The target is a DUF6673 domain-containing protein from Lachnospiraceae, and the binder is a nanobody. Residues in both chains are numbered sequentially along the sequences shown.

Target sequence: MFEWNKEKFDFNFLNADIMKRFDAAEKTMWDGLSGYEKEHAPDGNLTADGVIAECSIIDTFFDDLFGEGTAGKMFTQEHDLGERVKAVKKLYRLREEQLKGHARAVDDITRLAQGK

Starting nanobody, the first template: QVQLQESGGGLVQAGGSLRLSCAASRSDDIIIRMNWYRQPPGMQRELVATIFYSGSTTYADSVKGRFTISRDRARNTVYLQMNSLKPEDTGVYYCNAQGFASDSPRILNYWGQGTQVTVSS

Here is the predicted structure of the unmutated complex.
């Protein structure tokens, strides 16, 4: 379960359909963020138009992953990149925790089968 | 900050193989994907292969089936196995890491120094 601003979204990265959606949305987002930053911020300087574009890319990522209108429910500030990046970070941490939890469960089953 | 160190470049005859390595320093930054780019002589840098934190991979059409990107999480190292090399694969190969800063809402884009690959006919 992914939560943001009291909104709850079903997220289980160990579900193959969810994993496929995440992987596709992730590729689209990072290609867009990389392409825009390279073209419009080669010096690392962000412009207002750049912030708006990057916000749109992240909004699309969440809509692709959780369904149309998701970003509108999540984000309280129009064109706030910081709010959006924090939400992406939280989602990536949740995915990492699910992957680690799976690895630990497999290890526990192996130890039980082997008697310690 | 993440620091990236490439190795494994060199001179090889067409049809040969090379394995590039990119060792990443440990950091609190969240690295989402690692890329290999190459810059052929006199040309612009181009994306060759990507590996995401999830393990998903993508490849440029020109290298599909010949190159394999992989990761050793324990060594914090990404590899590019290059098989069936062609003279057209000649160039400087760069490792690139993208992600989020641990201490700000900034998108990160780190580059290594590059390693030369030369494929002779």
């Amino acid at each position: 379960m992914f939560e943001w601003n009291k909104e709850k979204f079903d997220f289980n990265f160990l579900n193959a359909d969810i994993m496929k959606r995440f992987d596709a949305a992730e590729k689209t987002m990072w290609d867009g963020l990389s392409g825009y930053e390279k073209e419009h911020a080669p010096d690392g300087n962000l412009t207002a138009d750049g912030v708006i574009a990057e916000c749109s890319i992240i909004d699309t990522f969440f809509d692709d992953l959780f369904g149309e209108g998701t970003a509108g429910k999540m984000f309280t500030q129009e064109h706030d990149l910081g709010e959006r990046v924090k939400a992406v970070k939280k989602l990536y941490r949740l995915r990492e925790e699910q992957l680690k939890g799976h690895a630990r469960a497999v290890d526990d089953i192996t130890r039980l089968a082997q008697g310690k | 900050q993440v620091q990236l160190q490439e190795s494994g470049g060199g001179l090889v005859q067409a049809g040969g193989s090379l394995r590039l390595s990119c060792a990443a320093s440990r950091s609190d930054d969240i690295i989402i994907r690692m890329n290999w780019y190459r810059q052929p002589p006199g040309m612009q840098r181009e994306l060759v292969a990507t590996i995401f934190y999830s393990g998903s991979t993508t490849y440029a059409d020109s290298v599909k089936g010949r190159f394999t990107i992989s990761r050793d999480r324990a060594r914090n190292t990404v590899y590019l196995q290059m098989n069936s090399l062609k003279p057209e694969d000649t160039g400087v190969y760069y490792c690139n890491a993208q992600g989020f800063a641990s201490d700000s809402p900034r998108i990160l884009n780190y580059w290594g120094q590059g390693t030369q690959v030369t494929v002779s006919s």

Every structure and every binding effect described here was computed, and none has been measured in a laboratory.

Q: Is S54G harmful or helpful to the complex with the target?

A: Helpful, by prediction, so G54 is carried into the template. Residue 54 sits in CDR2, the second of the nanobody's three binding loops. The original serine only brushes the target's D23, E26 and R95, and in the model glycine keeps just the light touch on R95. The binder therefore improves while touching less of the target, and the contacts don't explain the gain. What they do suggest is that the serine's small polar side chain was contributing little here.

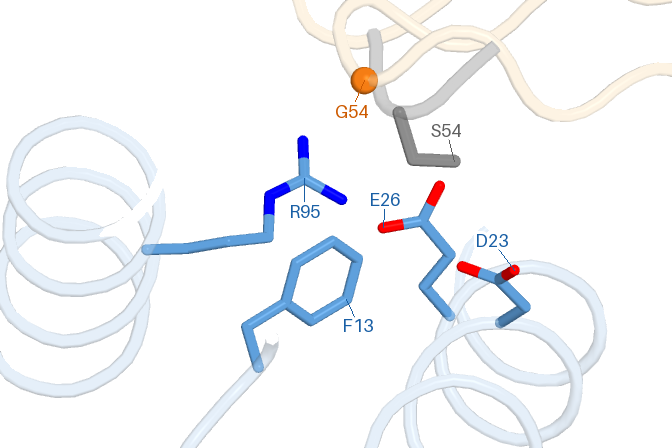
S54G in the binder's CDR2, with target residues F13, D23, E26 and R95 in blue, the old side chain in gray and the new one in orange. Each close-up shows one of several predicted models, with close polar atoms joined by dashes; some don't hold up in repeat predictions, and the text doesn't count them.

Q: What does R33K do to the binder's affinity for the target?

A: Lowers it, according to the model, so R33 stays. This residue is in CDR1, and in the template it does several jobs at once: it packs on the target's W30, hydrogen-bonds to that residue's backbone, pairs with the negative charge of D31 and hydrogen-bonds to S34. K33 keeps the packing and the salt bridge but loses both hydrogen bonds. The likely reason is that lysine, though it carries the same positive charge, has a single amine and so fewer ways to hydrogen-bond than arginine's broad head group.

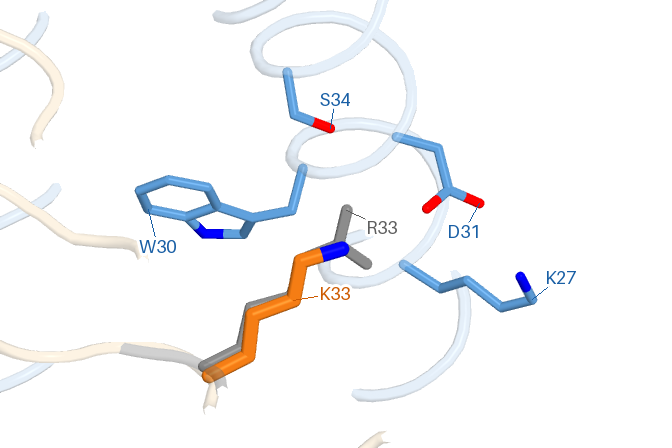
R33K in the binder's CDR1, near target residues K27, W30, D31 and S34.

Q: Describe how the F52Y variant binds the target compared with the template.

A: It is predicted to bind about as well as the template does, so there is no reason to adopt it and F52 remains. F52 is a CDR2 residue that packs on E26, K27 and W30 of the target. Y52 still packs on E26 and K27 but no longer on W30, and the binder's R33 loses its hydrogen bond to S34. Tyrosine is phenylalanine plus a hydroxyl, and that hydroxyl finds no hydrogen-bonding partner on the target in the model. Keeping the aromatic ring is probably why so little changes overall.

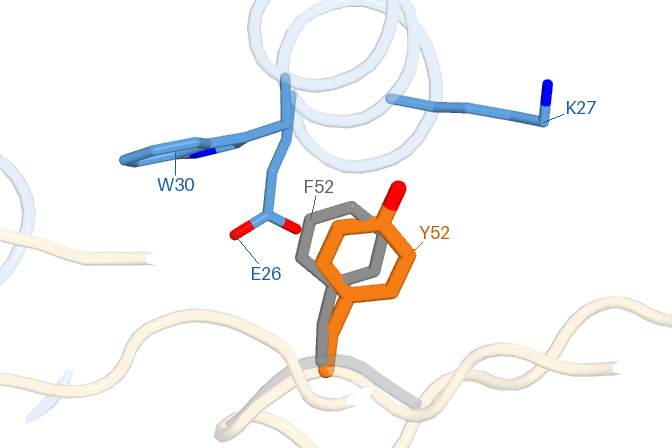
F52Y in the binder's CDR2, with target residues E26, K27 and W30.

Q: Is S56K harmful or helpful to the complex with the target?

A: Neither; the prediction is roughly neutral, and S56 stays in the template. This CDR2 serine lies at the edge of the contact, just grazing the target's D23 and E26. The longer lysine packs on D23, a sensible neighbor for a positive charge, although the model shows no salt bridge between them. Elsewhere the changes are mixed. The binder's Y37 gains a hydrogen bond to S34 and I107 gains packing on V85, while F52 loses its packing on W30. These shifts may simply offset one another.

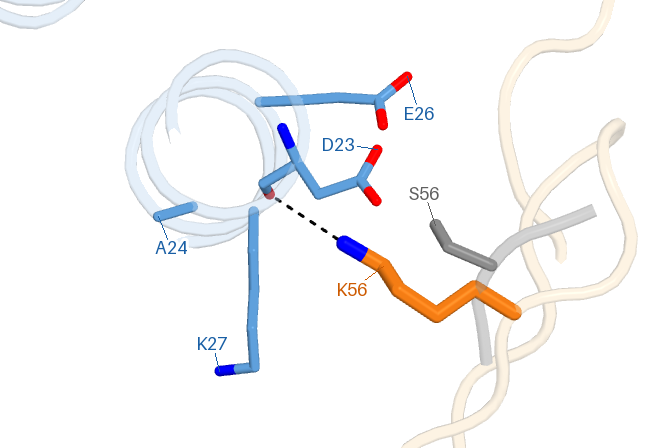
S56K in the binder's CDR2, with target residues D23, A24, E26 and K27.

Q: What does F52H do to the binder's affinity for the target?

A: Lowers it, in the computed ranking, and F52 is kept. H52 hydrogen-bonds to the target's E26 and packs on R95, but the phenylalanine's packing on E26, K27 and W30 is gone. The losses spread to other binder residues: R33 drops its hydrogen bonds to the W30 backbone and to S34, and T58 no longer packs on K27. I107 does pick up packing on V85. A fair inference is that one new polar contact doesn't repay the loss of a larger, greasier ring from this spot.

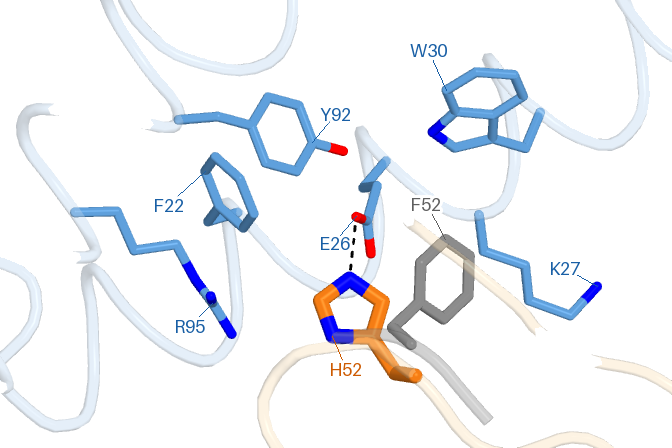
F52H in the binder's CDR2, with target residues F22, E26, K27, W30, Y92 and R95.

Q: Describe how the I107V variant binds the target compared with the template.

A: It is predicted to bind much more weakly than the template, so I107 stays. This residue belongs to CDR3, the third binding loop, and its side chain packs on W30 and L33 of the target. Valine is just as water-shy but one carbon smaller, and in the model it holds on to W30 while losing L33. The shorter side chain probably leaves that hydrophobic contact underfilled. Even so, the predicted drop is large for so small a trim.

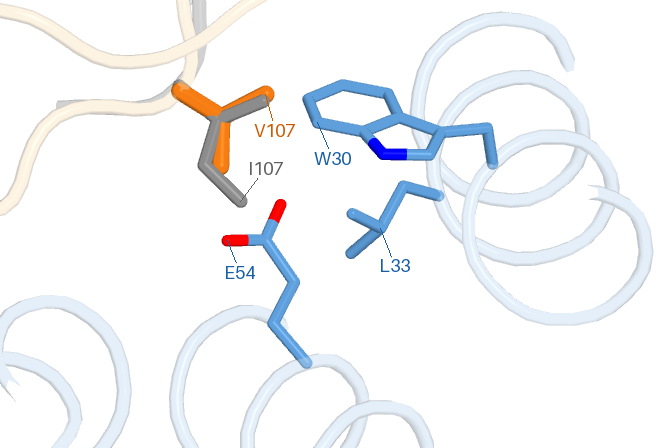
I107V in the binder's CDR3, with target residues W30, L33 and E54.

Q: Is G99R harmful or helpful to the complex with the target?

A: Harmful, and by a wide margin in the prediction, so G99 is retained. G99 is a CDR3 residue with no side chain, and it lies lightly against the target's W30. With arginine in its place, the modelling no longer settles on a trustworthy arrangement of the two proteins, so there are no new contacts to interpret. The likeliest trouble is size: a long, charged side chain has to fit where there was almost nothing before.

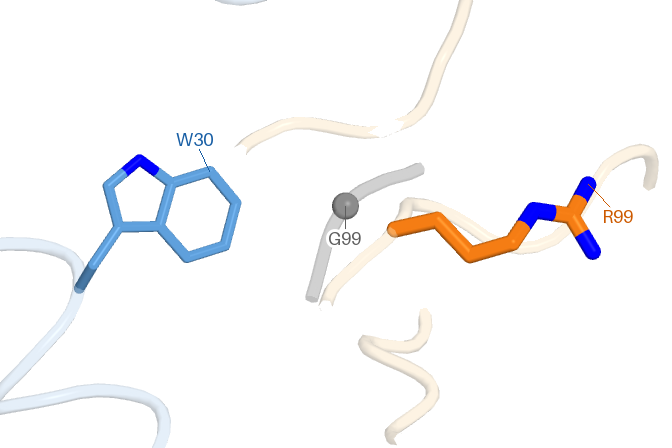
G99R in the binder's CDR3, beside target residue W30.

Q: What does S56D do to the binder's affinity for the target?

A: Lowers it sharply, if the prediction holds, and S56 remains. The serine in CDR2 makes only glancing contact with D23 and E26, both of them negatively charged residues on the target. Aspartate adds a third negative charge beside them, and the model can't place the variant with confidence. Repulsion between like charges is a plausible cause. It also fits the neutral result for lysine at the same position, where the added charge was positive.

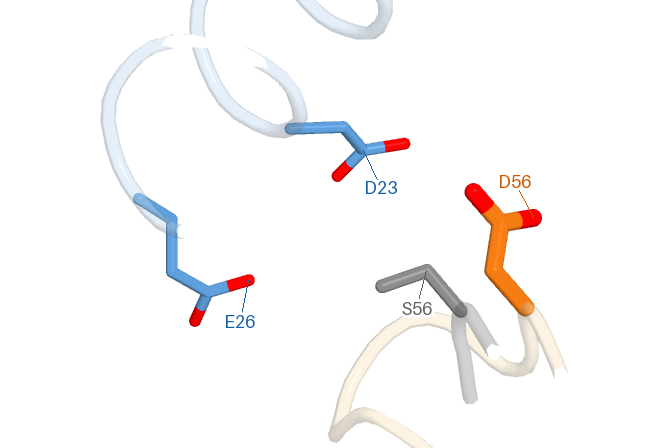
S56D in the binder's CDR2, with target residues D23 and E26.

Q: Describe how the F52P variant binds the target compared with the template.

A: It is expected to bind more weakly than the template, so F52 stays in place. Proline at this CDR2 position holds no lasting contact with the target, which means the packing on E26, K27 and W30 disappears. The whole binding pose also shifts. R33 loses its hydrogen bonds to the W30 backbone and to S34, and T58 comes away from K27. Proline is smaller than phenylalanine and has no aromatic ring, so it probably can't cover the same patch of target.

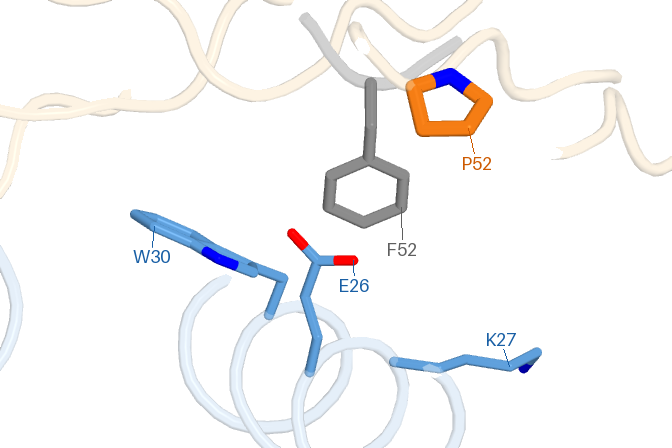
F52P in the binder's CDR2, with target residues E26, K27 and W30.

Q: Is R33F harmful or helpful to the complex with the target?

A: Harmful, with a large predicted loss, and R33 is kept. In the template this CDR1 arginine packs on the target's W30, bonds to its backbone, and reaches both D31 and S34. Phenylalanine could in principle still stack against a tryptophan, but it has no charge to offer D31 and nothing with which to hydrogen-bond to S34. The model finds no dependable pose for the variant, so its actual contacts are unknown. Loss of the positive charge is the simplest explanation.

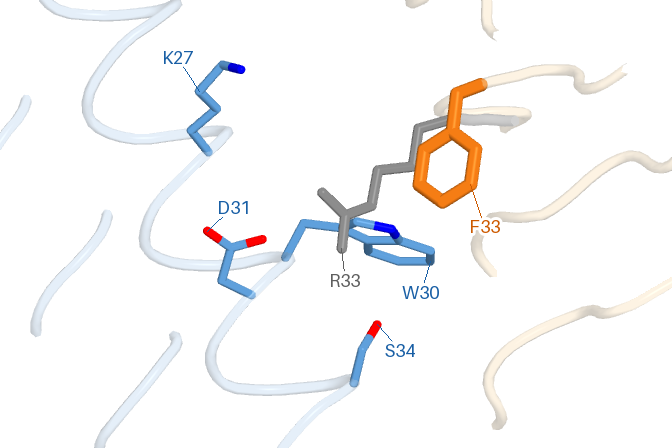
R33F in the binder's CDR1, with target residues K27, W30, D31 and S34.

Q: What does F52L do to the binder's affinity for the target?

A: Lowers it, the model suggests, so F52 is still the template's residue. Leucine is hydrophobic too, yet in CDR2 it keeps no stable contact with E26, K27 or W30. Neighboring binder residues partly make up for this: I30 packs on Y92, I32 on E26 and Y53 on R95. Against that, R33 loses its hydrogen bonds to the W30 backbone and S34, and T58 loses K27. It seems that greasiness alone isn't enough here, and that the reach of a flat aromatic ring matters.

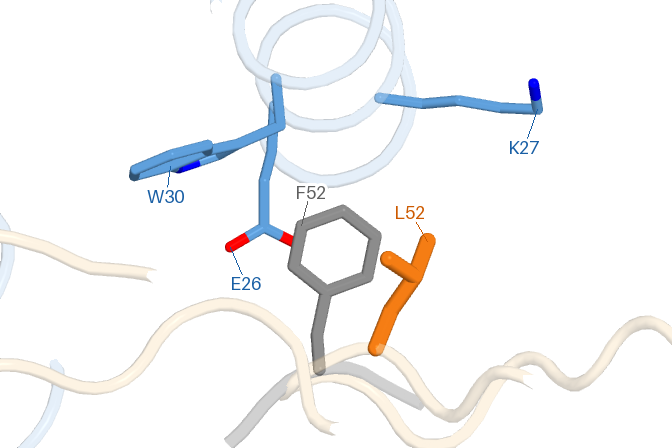
F52L in the binder's CDR2, with target residues E26, K27 and W30.

Q: Describe how the I107T variant binds the target compared with the template.

A: Far more weakly, by prediction, and I107 stays. The local contacts alone would not suggest it. T107 still packs on W30 and L33, and it adds both packing and a hydrogen bond to the target's E37. Further away, I30, I32 and Y53 gain packing on Y92, E26 and R95 respectively, while R33 loses its hydrogen bonds to the W30 backbone and S34, and F52 loses W30. One possible reason is that threonine's polar hydroxyl suits this hydrophobic contact less well than isoleucine's all-carbon side chain.

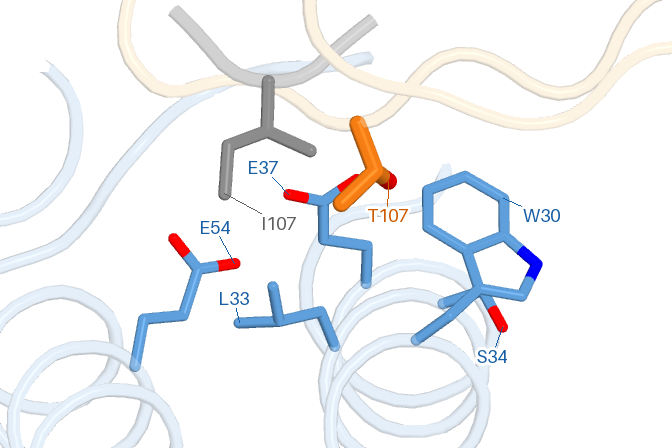
I107T in the binder's CDR3, with target residues W30, L33, S34, E37 and E54.

Q: Is F100W harmful or helpful to the complex with the target?

A: Helpful, and the predicted gain is large, so W100 joins G54 in the template. F100 sits in CDR3 and packs on five target residues: W30, V85, V88, K89 and Y92. Tryptophan packs on the same five. Its larger aromatic surface probably fills that mostly hydrophobic patch more fully, though a list of contacts can't show this directly. The model also gains a salt bridge between the binder's R73, in the framework outside the loops, and the target's E96. How much that adds can't be separated out.

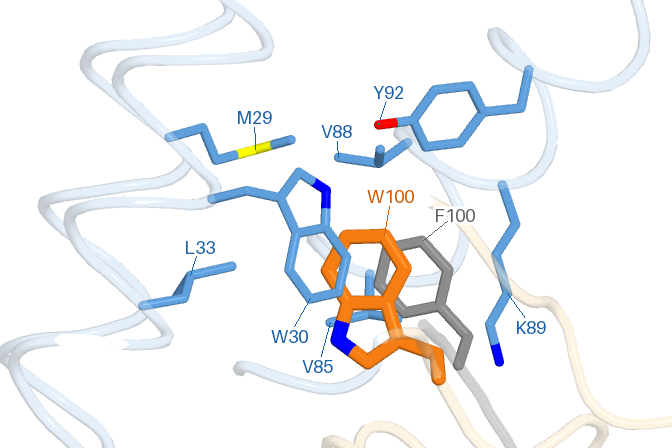
F100W in the binder's CDR3, with target residues M29, W30, L33, V85, V88, K89 and Y92.

Q: What does Y53S do to the binder's affinity for the target?

A: Lowers it, in the model's estimate, and Y53 is kept. In CDR2, Y53 packs on the target's E96. The much smaller serine gives that up and hydrogen-bonds to E26 and R95 instead. Other binder residues gain as well: Q98 hydrogen-bonds to W30, W100 packs on M29 and I107 packs on W30. But R33 loses its hydrogen bond to the W30 backbone, F52 its packing on W30 and T58 its packing on K27. Serine is probably too small to replace the surface that tyrosine covers.

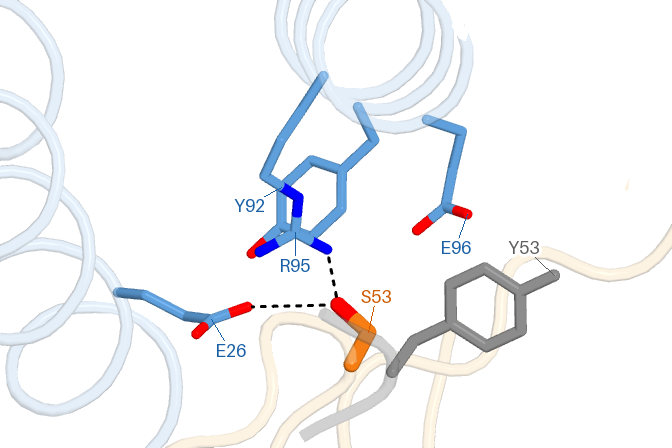
Y53S in the binder's CDR2, with target residues E26, Y92, R95 and E96.

Q: Describe how the F52Y variant binds the target compared with the template, now that the template carries W100.

A: Again it is predicted to bind about as well as the template, and F52 stays. As before, Y52 keeps its packing on E26 and K27 and loses W30. This time the nearby changes involve W100, which gains packing on M29 and loses it on Y92. The added hydroxyl still has no partner on the target, so it seems to be tolerated without being useful.

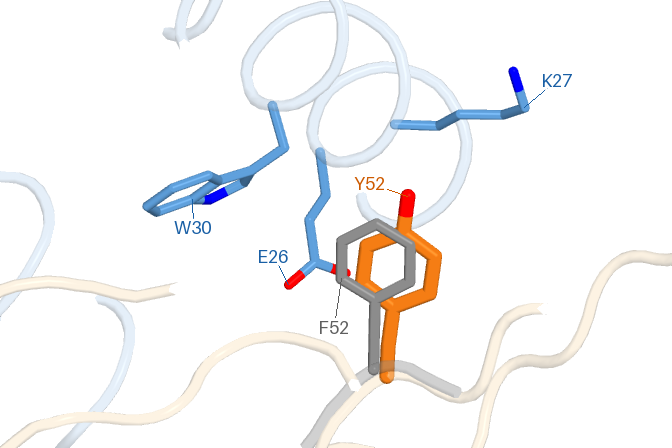
F52Y in the template carrying W100, with target residues E26, K27 and W30.

Q: Is S102N harmful or helpful to the complex with the target?

A: Neither, as far as the prediction can tell, so S102 remains. This CDR3 serine makes only slight contact with the target's K89. In the variant, the backbone of N102 forms a hydrogen bond to K89, but the asparagine side chain itself makes no notable contact. K89 already receives backbone hydrogen bonds from the binder's A101 and S104, so one more may add little.

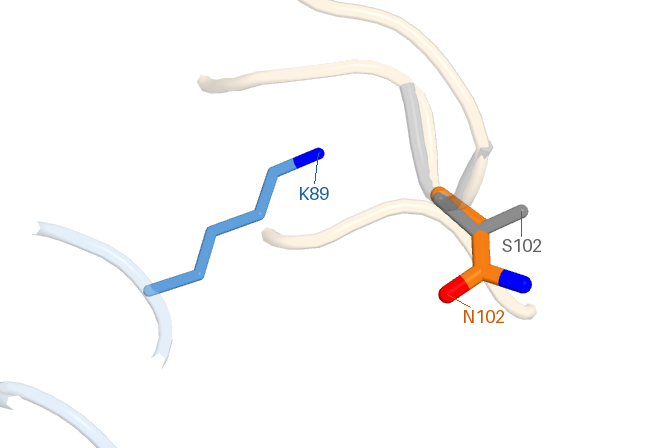
S102N in the binder's CDR3, with target residue K89.

Q: What does I107R do to the binder's affinity for the target?

A: Lowers it greatly, the prediction says, and I107 is retained. In the current template I107 packs on L33 and E37. R107 looks busy by comparison: it packs on L33, its side chain hydrogen-bonds to the L33 backbone, and it forms salt bridges with E37 and E54. Elsewhere, the R73 salt bridge with E96 and W100's packing on Y92 are lost. Perhaps the new bonds don't repay the cost of placing a large charged group where a compact hydrophobic one sat.

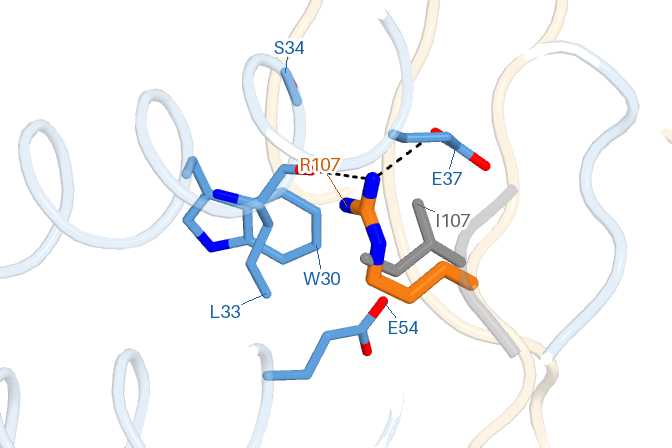
I107R in the binder's CDR3, with target residues W30, L33, S34, E37 and E54.

Q: Describe how the R106E variant binds the target compared with the template.

A: It is predicted to bind far more weakly, so R106 stays. The side chain of this CDR3 arginine hydrogen-bonds to the backbone of the target's G44. Glutamate holds no steady contact there. Y53 gains a hydrogen bond to E96 and W100 gains packing on M29, but the salt bridge between R73 and E96 is lost. The substitution also swaps a positive charge for a negative one close to the target's D43, so repulsion may contribute.

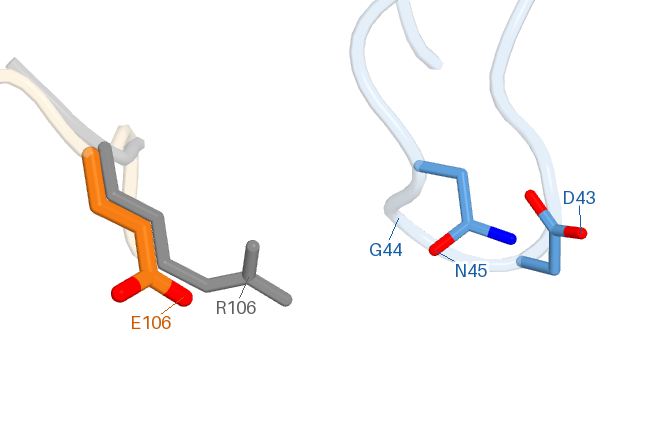
R106E in the binder's CDR3, with target residues D43, G44 and N45.

Q: Is Q98R harmful or helpful to the complex with the target?

A: Harmful, with a large predicted drop, and Q98 is kept. Q98 is a CDR3 residue that packs on the target's W30. Arginine there leaves the model without a reliable pose, so its contacts can't be read. Arginine is both longer than glutamine and charged, and either property could be the problem in this close-packed spot.

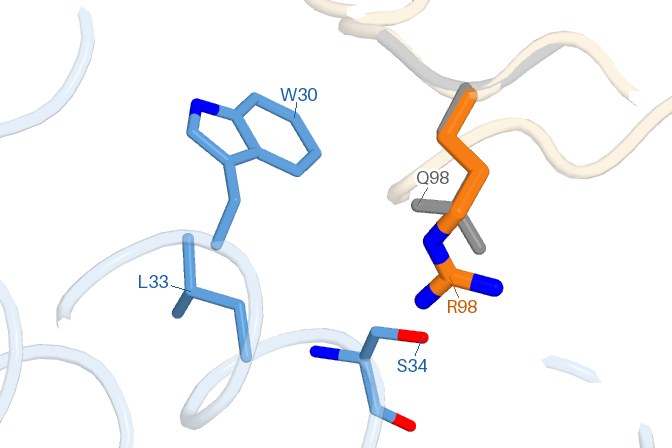
Q98R in the binder's CDR3, laid onto the earlier design's pose, with target residues W30, L33 and S34.

The best design overall is therefore the template carrying S54G + F100W, predicted to bind far better than the starting nanobody.

Final nanobody: QVQLQESGGGLVQAGGSLRLSCAASRSDDIIIRMNWYRQPPGMQRELVATIFYGGSTTYADSVKGRFTISRDRARNTVYLQMNSLKPEDTGVYYCNAQGWASDSPRILNYWGQGTQVTVSS

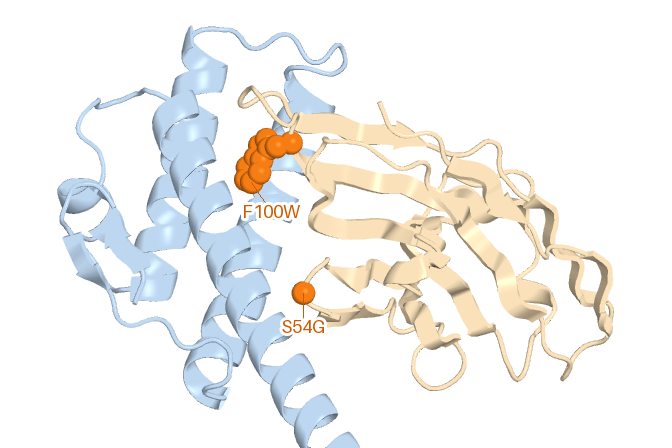
The whole final complex, with the target in pale blue, the binder in pale orange and the side chains that differ from the start as orange spheres.

What does this target want from a binder? The predictions favor a broad hydrophobic contact centered on the target's W30, framed by a few well-placed polar bonds. The clearest gain comes at position 100, where a large aromatic side chain covers W30, V85, V88, K89 and Y92, and tryptophan is favored over phenylalanine. Position 107 calls for isoleucine. Valine, threonine and arginine all fare far worse, even though the last two make new polar contacts.

Position 52 favors an aromatic ring: phenylalanine and tyrosine rank alike, while histidine, leucine and proline fall behind. Position 53 favors tyrosine over serine. At position 33, arginine's charge and its hydrogen bonds both seem to matter, since lysine is worse and phenylalanine much worse. R106 is also worth keeping, at least in preference to a negative charge.

Some positions ask for restraint. Glycine is favored at 54, for reasons the contacts leave open, and arginine is best avoided at 98 and 99, next to W30. Position 56, close to D23 and E26, accepts serine or lysine but not aspartate. Position 102 takes serine or asparagine equally well. More generally, a new hydrogen bond or salt bridge is no guarantee of a better design: in several of these trials one appeared while the predicted binding fell.